# Side-chain replacements in an antibody Fv against a Sulfolobus PIN domain protein

The starting design is an antibody Fv modelled against a PIN domain-containing protein from an unclassified Sulfolobus, possibly a single domain of that protein.

Target sequence: MRYFDTSVIVLAISKDERRFIAKEELKGGGVVSELGLVELLSYLSRNINDNPLPYLLKIIDDFNLTKEGQASPWGKVF

Starting design: VH: EVQLQESGPGLVKPGGSLSLSCAASGFNSSDSEMSWVRQTPERGLEWVAYIRLKGDTYYAPSTVKGRFTVSRDNAKNTLYLQMNSLTSEDTAVYYCAADLPGIEGGFDYWGQGTLVTVSS VL: DIQMTQSPASLSASVGDRVTITCRASENIFSFLAWYQQKPGKSPKLLVYNANSLEEGVPSRFSGSGSGTDFSLTISSLQPEDFATYYCQHSFRIPFTFGSGTKLEIK

Modelled complex:
Amino acid sequence: MRYFDTSVIVLAISKDERRFIAKEELKGGGVVSELGLVELLSYLSRNINDNPLPYLLKIIDDFNLTKEGQASPWGKVF
Amino acid sequence: EVQLQESGPGLVKPGGSLSLSCAASGFNSSDSEMSWVRQTPERGLEWVAYIRLKGDTYYAPSTVKGRFTVSRDNAKNTLYLQMNSLTSEDTAVYYCAADLPGIEGGFDYWGQGTLVTVSS
Amino acid sequence: DIQMTQSPASLSASVGDRVTITCRASENIFSFLAWYQQKPGKSPKLLVYNANSLEEGVPSRFSGSGSGTDFSLTISSLQPEDFATYYCQHSFRIPFTFGSGTKLEIK
């Protein structure tokens, strides 16, 4: 089970040329801490002029992310 | 530099099959969401299918109607579209397109397109 | 499927004009919307993503706006190279449908 820092996820969803390297790291899914999810939501809130929650949910699904301590990707988070 | 190049044009009779390929360079296609998009003068642009980073595939159900399959060969860095049971309505220019990033939702890179003609 | 209604279907304008093209989604797509430019014989080119973010290398005379269901693309001072067909596309959920296009022609 891989643990991901928010910075890798942010790079992967950016327009940076290195996003493909970050996407390779995120392949197969992994675990994000509760703090990491809050940091990601905070990033989205600053960078999107809209409700950030649909974007967070799409990122979570796209990269197969799970919250630390959860048995399934989304069963307990939602 | 990212480049995408579709296979050359194809002519096939109704009911036939055709496989399209899209060679990628400048990045690993397995590190991108990859899509097929087609275009006609009458219907414009239609998203056909994509493959996600996870390797799962999704299709435009009313357009594809279970007849198409997307795959990729990581060793050849190539995306494929297998098209079966073709009709004249499938005549179009077919593009492969890369990236539909999580929050941006746009195709940064497009191939030049390849004409598929389904005709008697 | 989410329908994307694009208007006008065609538009005639002169160099230097300000033009606005609209796109309406049949349901709330938040800001999951992109704009593309396509010239004859060429592939589409991404101009705007996330409704209002300009792709790198796109001139600042292009701007996107809107959220929810109503979106627009504005060209503040039309240049000769801007005569093309413009498409919107949502990416909220499959199928990622396009608008029918707006052909921008020289007057």
């Amino acid at each position: 089970m891989r643990y991901f820092d928010t910075s890798v996820i942010v790079l992967a969803i950016s327009k940076d040329e290195r996003r493909f390297i970050a996407k390779e790291e995120l392949k197969g899914g992994g675990v994000v801490s509760e703090l990491g999810l809050v940091e990601l939501l905070s990033y989205l809130s600053r960078n999107i002029n809209d409700n950030p929650l649909p974007y967070l949910l799409k990122i979570i699904d796209d990269f197969n992310l799970t919250k630390e301590g959860q048995a399934s990707p989304w069963g307990k988070v939602f | 530099e990212v480049q995408l190049q579709e296979s050359g044009p194809g002519l096939v009779k109704p009911g036939g099959s055709l496989s399209l390929s899209c060679a990628a360079s400048g990045f690993n296609s397995s590190d991108s969401e990859m899509s097929w998009v087609r275009q006609t003068p009458e219907r414009g642009l239609e998203w056909v299918a994509y493959i996600r980073l996870k390797g799962d595939t999704y299709y435009a159900p009313s357009t594809v109607k279970g007849r198409f399959t997307v795959s990729r060969d990581n060793a050849k860095n190539t995306l494929y579209l297998q098209m079966n049971s073709l009709t004249s309505e499938d005549t179009a220019v077919y593009y492969c397109a890369a990236d539909l990033p999580g929050i941006e939702g746009g195709f940064d890179y497009w191939g030049q397109g390849t004409l598929v003609t389904v005709s008697s | 499927d989410i329908q994307m209604t694009q208007s006008p279907a065609s538009l005639s304008a002169s160099v230097g004009d300000r033009v606005t093209i609209t796109c309406r989604a049949s349901e709330n797509i938040f800001s999951f919307l992109a704009w593309y430019q396509q010239k004859p014989g060429k592939s589409p080119k991404l101009l705007v993503y996330n409704a209002n973010s300009l792709e790198e290398g796109v001139p600042s005379r292009f701007s996107g706006s809107g959220s929810g269901t109503d979106f627009s693309l504005t060209i503040s001072s039309l240049q000769p190279e801007d005569f093309a067909t413009y498409y919107c596309q949502h990416s909220f959920r499959i199928p990622f449908t396009f608008g029918s296009g707006t052909k921008l022609e020289i007057k």

Binder residues are marked HC (heavy chain) or LC (light chain) and numbered sequentially along each chain. The HC loops lie against the target's helical Phe20 and pair with charged residues such as Lys15, Arg19, Lys23, Lys27, Asp61 and Asp62. The first LC loop covers the target's Asp50, Pro54 and Tyr55.

All structures and binding effects here come from computation, not measurement. Each trial is compared with the parent sequence, meaning the best design so far.

## 1. HC Ser30 to Asp

Replacing HC Ser30 with Asp leaves predicted affinity about the same. In CDR-H1, serine hydrogen-bonds to target Lys27 through both backbone and side chain. Aspartate keeps the backbone bond and forms a salt bridge, perhaps an even trade beside a flexible lysine.

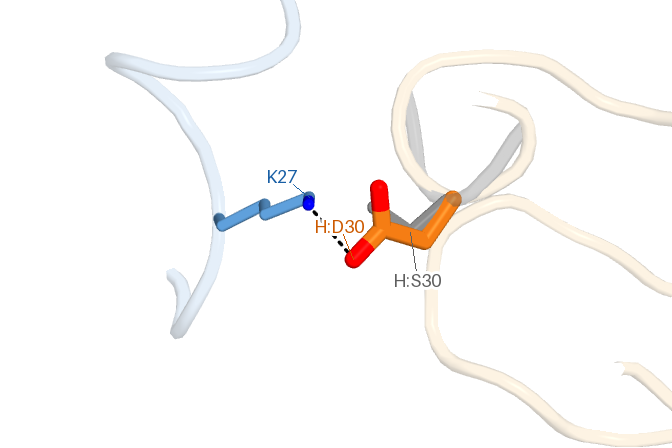
HC Ser30 to Asp beside target Lys27, with the old side chain gray, the new one orange and target residues blue. Only one of the repeated predictions is pictured each time, with dashes for its possible hydrogen bonds; the text follows the consensus of the predictions, so the two can differ.

## 2. HC Glu104 to Ser

HC Glu104 to Ser is predicted to boost binding. This CDR-H3 glutamate rests against target Ile13 and Lys15 without forming a salt bridge, whereas serine hardly reaches either. The gain may come from removing a carboxylate that sheds water without finding a partner. Ser104 enters the parent sequence.

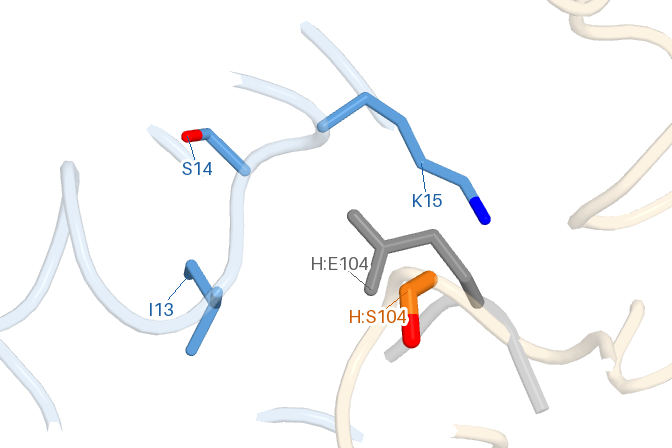
HC Glu104 to Ser near target Ile13, Ser14 and Lys15.

## 3. HC Ser30 to Asp, alongside Ser104

On the updated parent sequence, HC Ser30 to Asp again scores about level. The side-chain hydrogen bond to target Lys27 becomes a salt bridge as before, while HC Glu33 loses its pairing with target Lys23. Serine stays.

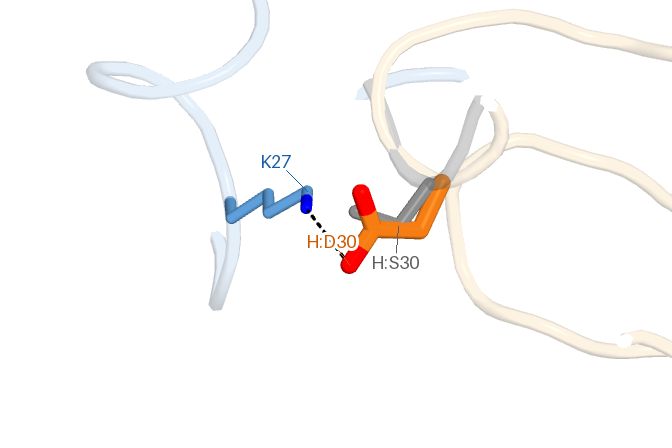
HC Ser30 to Asp next to target Lys27.

## 4. HC Pro101 to Thr

Predicted affinity decreases when HC Pro101 becomes Thr. The proline has no consistent target contact, and threonine reaches target Lys15. However, CDR-H1 contacts rearrange: HC Ser32 leaves target Phe20, and HC Glu33 switches from target Lys23 to Lys58. Proline may help by holding CDR-H3 in shape.

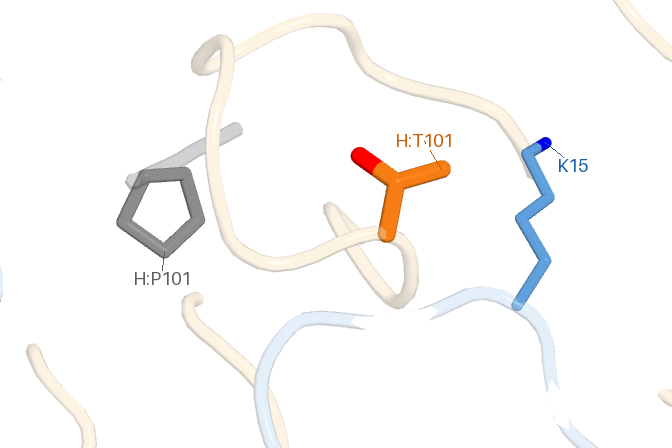
HC Pro101 to Thr near target Lys15, with the old binder superimposed on the new pose.

## 5. LC Phe30 to Tyr

LC Phe30 to Tyr is computed to be neutral. Both rings lie against target Pro54 from CDR-L1, and tyrosine also touches target Asp50 and Asn51. Its hydroxyl finds no hydrogen bond there, which may be why the wider contact adds little.

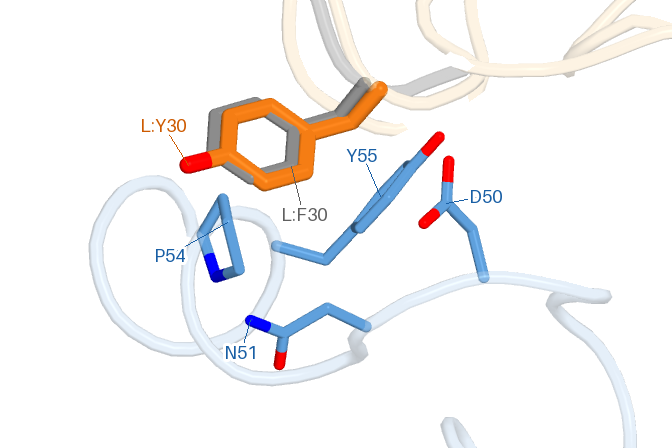
LC Phe30 to Tyr with target Asp50, Asn51, Pro54 and Tyr55.

## 6. LC Phe32 to Trp

Putting Trp in place of LC Phe32 barely moves predicted affinity. Either ring covers target Pro54, Tyr55 and Lys58, but the backbone hydrogen bond to Tyr55 is no longer seen with tryptophan. The patch seems to accept a larger aromatic without rewarding it.

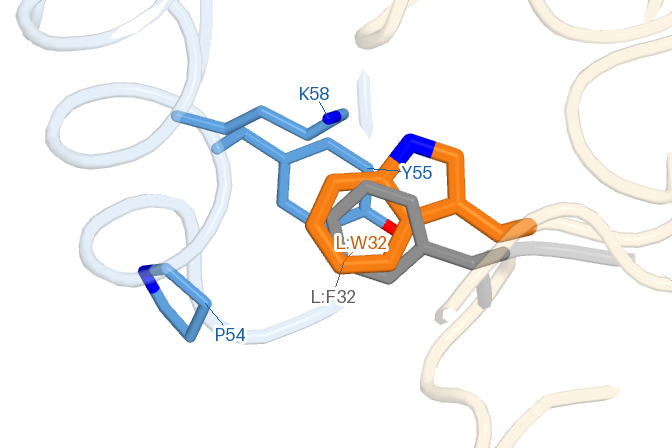
LC Phe32 to Trp against target Pro54, Tyr55 and Lys58.

## 7. LC Phe92 to Tyr

LC Phe92 to Tyr scores on a par with the parent sequence. This CDR-L3 position loses a backbone hydrogen bond to target Lys58 and now only grazes it, suggesting that the bond contributes little.

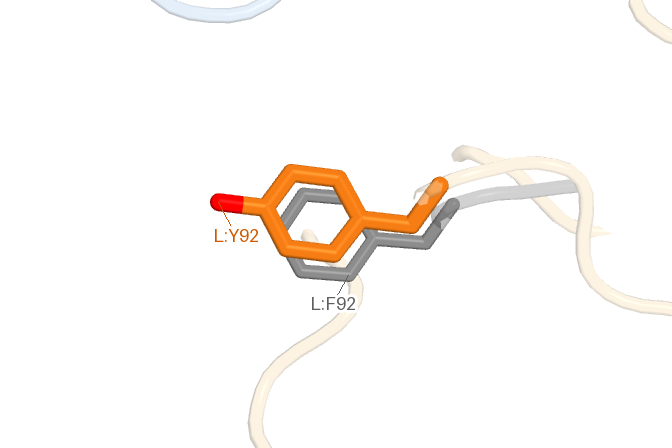
LC Phe92 to Tyr, with no target residue near enough to draw.

## 8. LC Ser31 to Gly

The replacement of LC Ser31 by Gly is computed to be unfavorable. Serine sits against target Asp50 and hydrogen-bonds to it, while its backbone also bonds to target Tyr55. Glycine retains only the Tyr55 bond. Having no side chain probably leaves a gap and loosens CDR-L1.

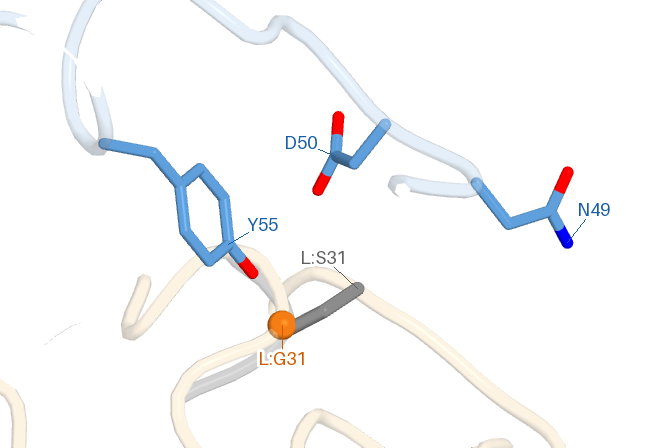
LC Ser31 to Gly near target Asn49, Asp50 and Tyr55.

## 9. HC Asp31 to His

HC Asp31 to His is predicted to diminish binding. Aspartate touches target Phe20 and Glu24 and forms a salt bridge with target Lys27. Histidine keeps the packing and avoids the like charge of Glu24, but loses the bridge, and HC Ser30 loses its backbone bond to Lys27. The attraction apparently outweighs the repulsion.

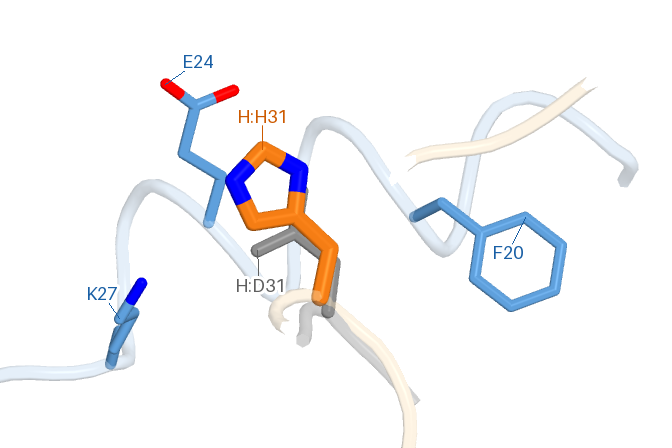
HC Asp31 to His among target Phe20, Glu24 and Lys27.

## 10. HC Leu53 to Pro

With HC Leu53 changed to Pro, predicted affinity decreases sharply. Leucine extends from CDR-H2 to target Phe63 and the side chains of Lys23 and Lys27, whose hydrocarbon stems suit a nonpolar partner. Proline makes no lasting contact, so it likely leaves this site empty and may also distort the loop.

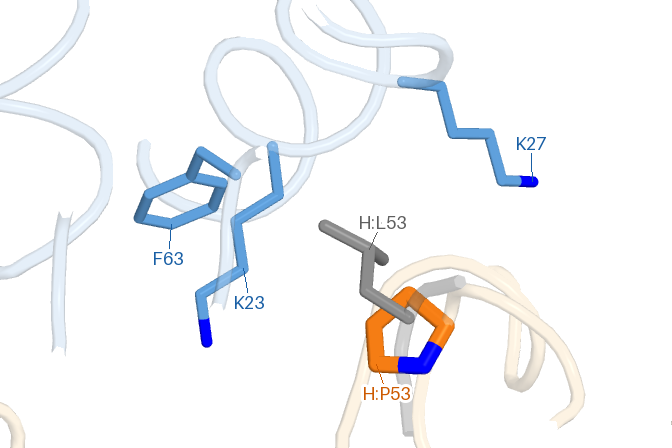
HC Leu53 to Pro facing target Lys23, Lys27 and Phe63.

## 11. HC Glu33 to Leu

HC Glu33 to Leu scores below the parent sequence. The CDR-H1 glutamate forms a salt bridge with target Lys23, while leucine finds no regular partner, and neighboring HC Ser32 slips off target Phe20. A nonpolar side chain seems poorly suited to these charged surroundings.

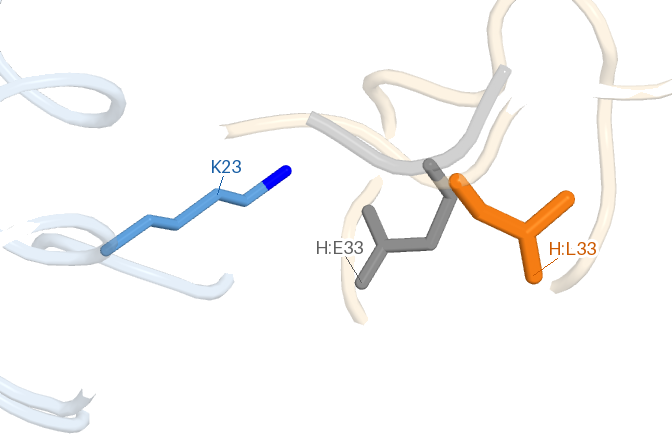
HC Glu33 to Leu near target Lys23.

## 12. LC Phe30 to Ile

Changing LC Phe30 to Ile is computed to be unfavorable. Isoleucine still meets target Pro54 and adds target Asp50, while LC Ser31 loses its backbone bond to Asp50. Since tyrosine is tolerated, a flat ring probably fits against Pro54 better than a branched chain.

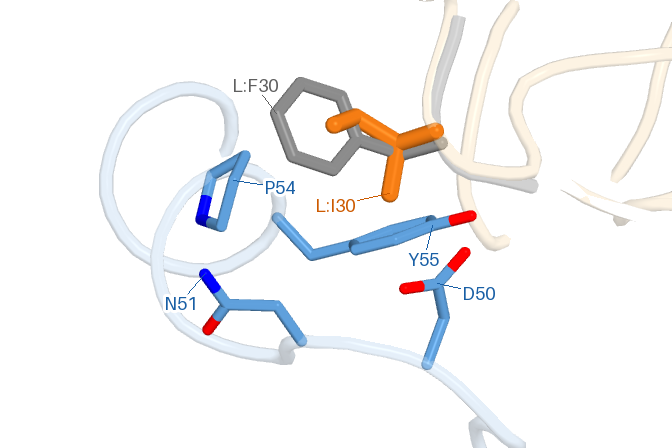
LC Phe30 to Ile beside target Asp50, Asn51, Pro54 and Tyr55.

## 13. HC Tyr109 to Asp

Predicted affinity decreases with HC Tyr109 to Asp. The CDR-H3 tyrosine leans on target Phe20, whereas aspartate makes no persistent contact. A short, charged side chain is presumably a poor substitute for ring-to-ring packing.

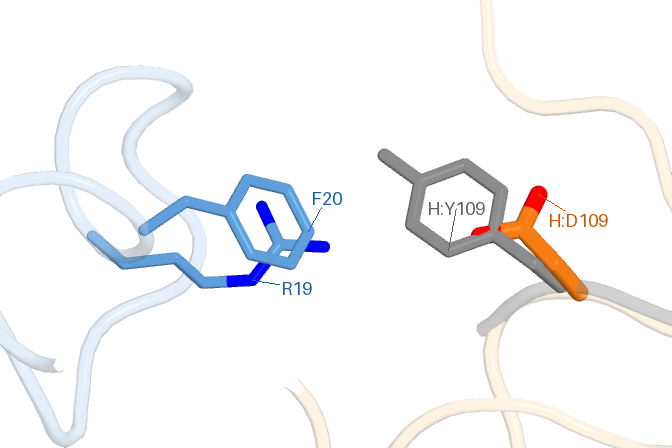
HC Tyr109 to Asp near target Arg19 and Phe20.

## 14. HC Ser30 to Glu

HC Ser30 to Glu has no clear effect on predicted binding. Like aspartate, glutamate preserves the backbone bond to target Lys27 and forms a salt bridge. That lysine already pairs with HC Asp31, so another acid may have little to offer.

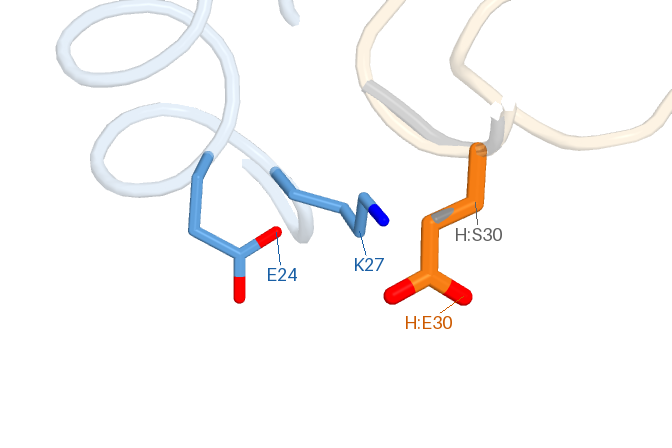
HC Ser30 to Glu with target Glu24 and Lys27.

## 15. LC Ser31 to Arg

LC Ser31 to Arg scores far below the parent sequence. Arginine trades serine's hydrogen bonds to target Asp50 for a salt bridge and reaches the backbone of target Ile48. Meanwhile, LC Phe32 loses its backbone bond to target Tyr55, and HC Arg52 its salt bridge with target Asp62. The long side chain probably crowds the site and disturbs the wider fit.

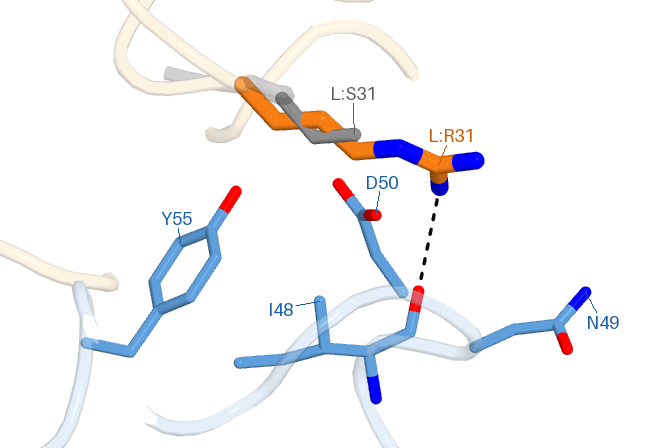
LC Ser31 to Arg among target Ile48, Asn49, Asp50 and Tyr55.

## 16. HC Asp31 to Pro

Proline in place of HC Asp31 is predicted to diminish binding. It still touches target Phe20, but the Lys27 salt bridge disappears, as it does with histidine. HC Ser30 also releases Lys27, and HC Asn28 and Ser29 now meet target Ile21, suggesting a displaced loop.

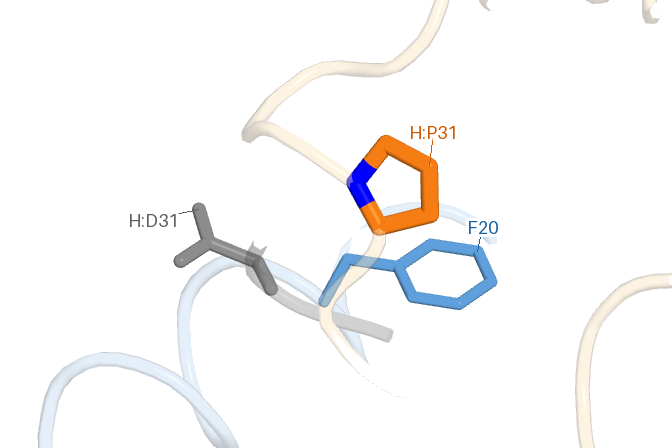
HC Asp31 to Pro by target Phe20, with the old binder overlaid on the new pose.

## 17. HC Leu53 to Tyr

HC Leu53 to Tyr scores below the parent sequence. Tyrosine keeps leucine's contacts and adds hydrogen bonds to the backbone of target Lys23 and Lys27. Yet HC Asp31 and Ser32 come away from target Phe20, so the larger ring may fit only by nudging CDR-H1 aside.

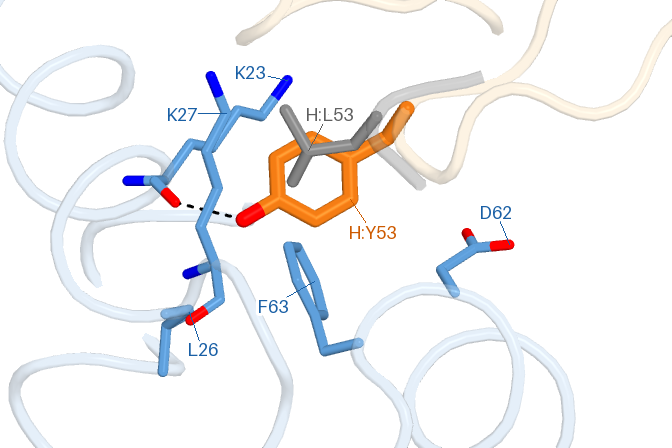
HC Leu53 to Tyr with target Lys23, Leu26, Lys27, Asp62 and Phe63.

## 18. LC Ser31 to Ala

Predicted affinity increases when LC Ser31 becomes Ala. Alanine gives up the hydrogen bonds to target Asp50, keeps the backbone bond to target Tyr55 and now nestles against that tyrosine. LC Phe30 also gains contact with target Asp50 and Asn51. A methyl group seems to fill space that glycine leaves open, without arginine's bulk. Ala31 is carried forward.

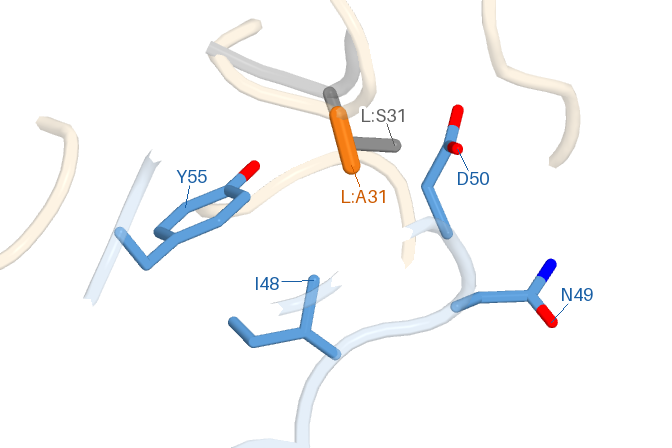
LC Ser31 to Ala near target Ile48, Asn49, Asp50 and Tyr55.

## The resulting design

The best design overall combines HC Glu104 to Ser with LC Ser31 to Ala. It scores far above the start in predicted binding, and its interface is modelled with confidence.

Its sequence: VH: EVQLQESGPGLVKPGGSLSLSCAASGFNSSDSEMSWVRQTPERGLEWVAYIRLKGDTYYAPSTVKGRFTVSRDNAKNTLYLQMNSLTSEDTAVYYCAADLPGISGGFDYWGQGTLVTVSS VL: DIQMTQSPASLSASVGDRVTITCRASENIFAFLAWYQQKPGKSPKLLVYNANSLEEGVPSRFSGSGSGTDFSLTISSLQPEDFATYYCQHSFRIPFTFGSGTKLEIK

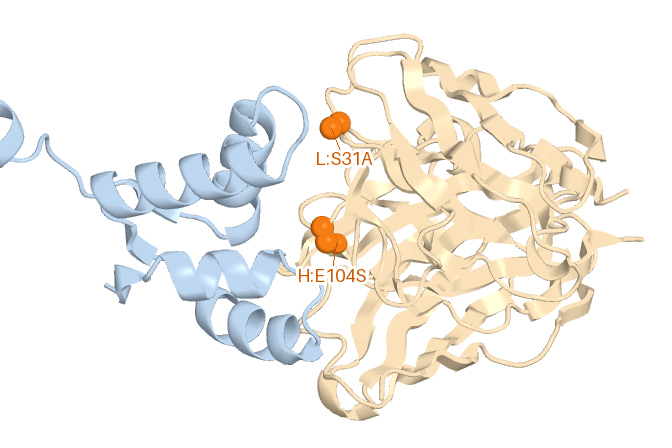
The final complex, with the target pale blue, the binder pale orange and side chains that differ from the start as orange spheres.

## What this target wants from a binder

The predictions favor nonpolar packing of the right size: leucine at HC 53 against target Lys23, Lys27 and Phe63, tyrosine at HC 109 against target Phe20, and aromatic rings at LC 30 and 32 over target Pro54 and Tyr55. They prefer small side chains at LC 31 (alanine) and HC 104 (serine), and proline at HC 101.

Among charges, they favor HC Asp31 opposite target Lys27. Glutamate also scores above leucine at HC 33, although its Lys23 bridge is absent from the final model. HC Arg52 and Lys54 pair with target Asp61, and HC Asp99 and Asp108 with target Arg19, but these positions are untested.

The modelled results argue against proline at HC 31 or 53, tyrosine at HC 53, and glycine or arginine at LC 31. An added salt bridge or hydrogen bond is no guarantee of higher predicted affinity, particularly when neighboring contacts are lost.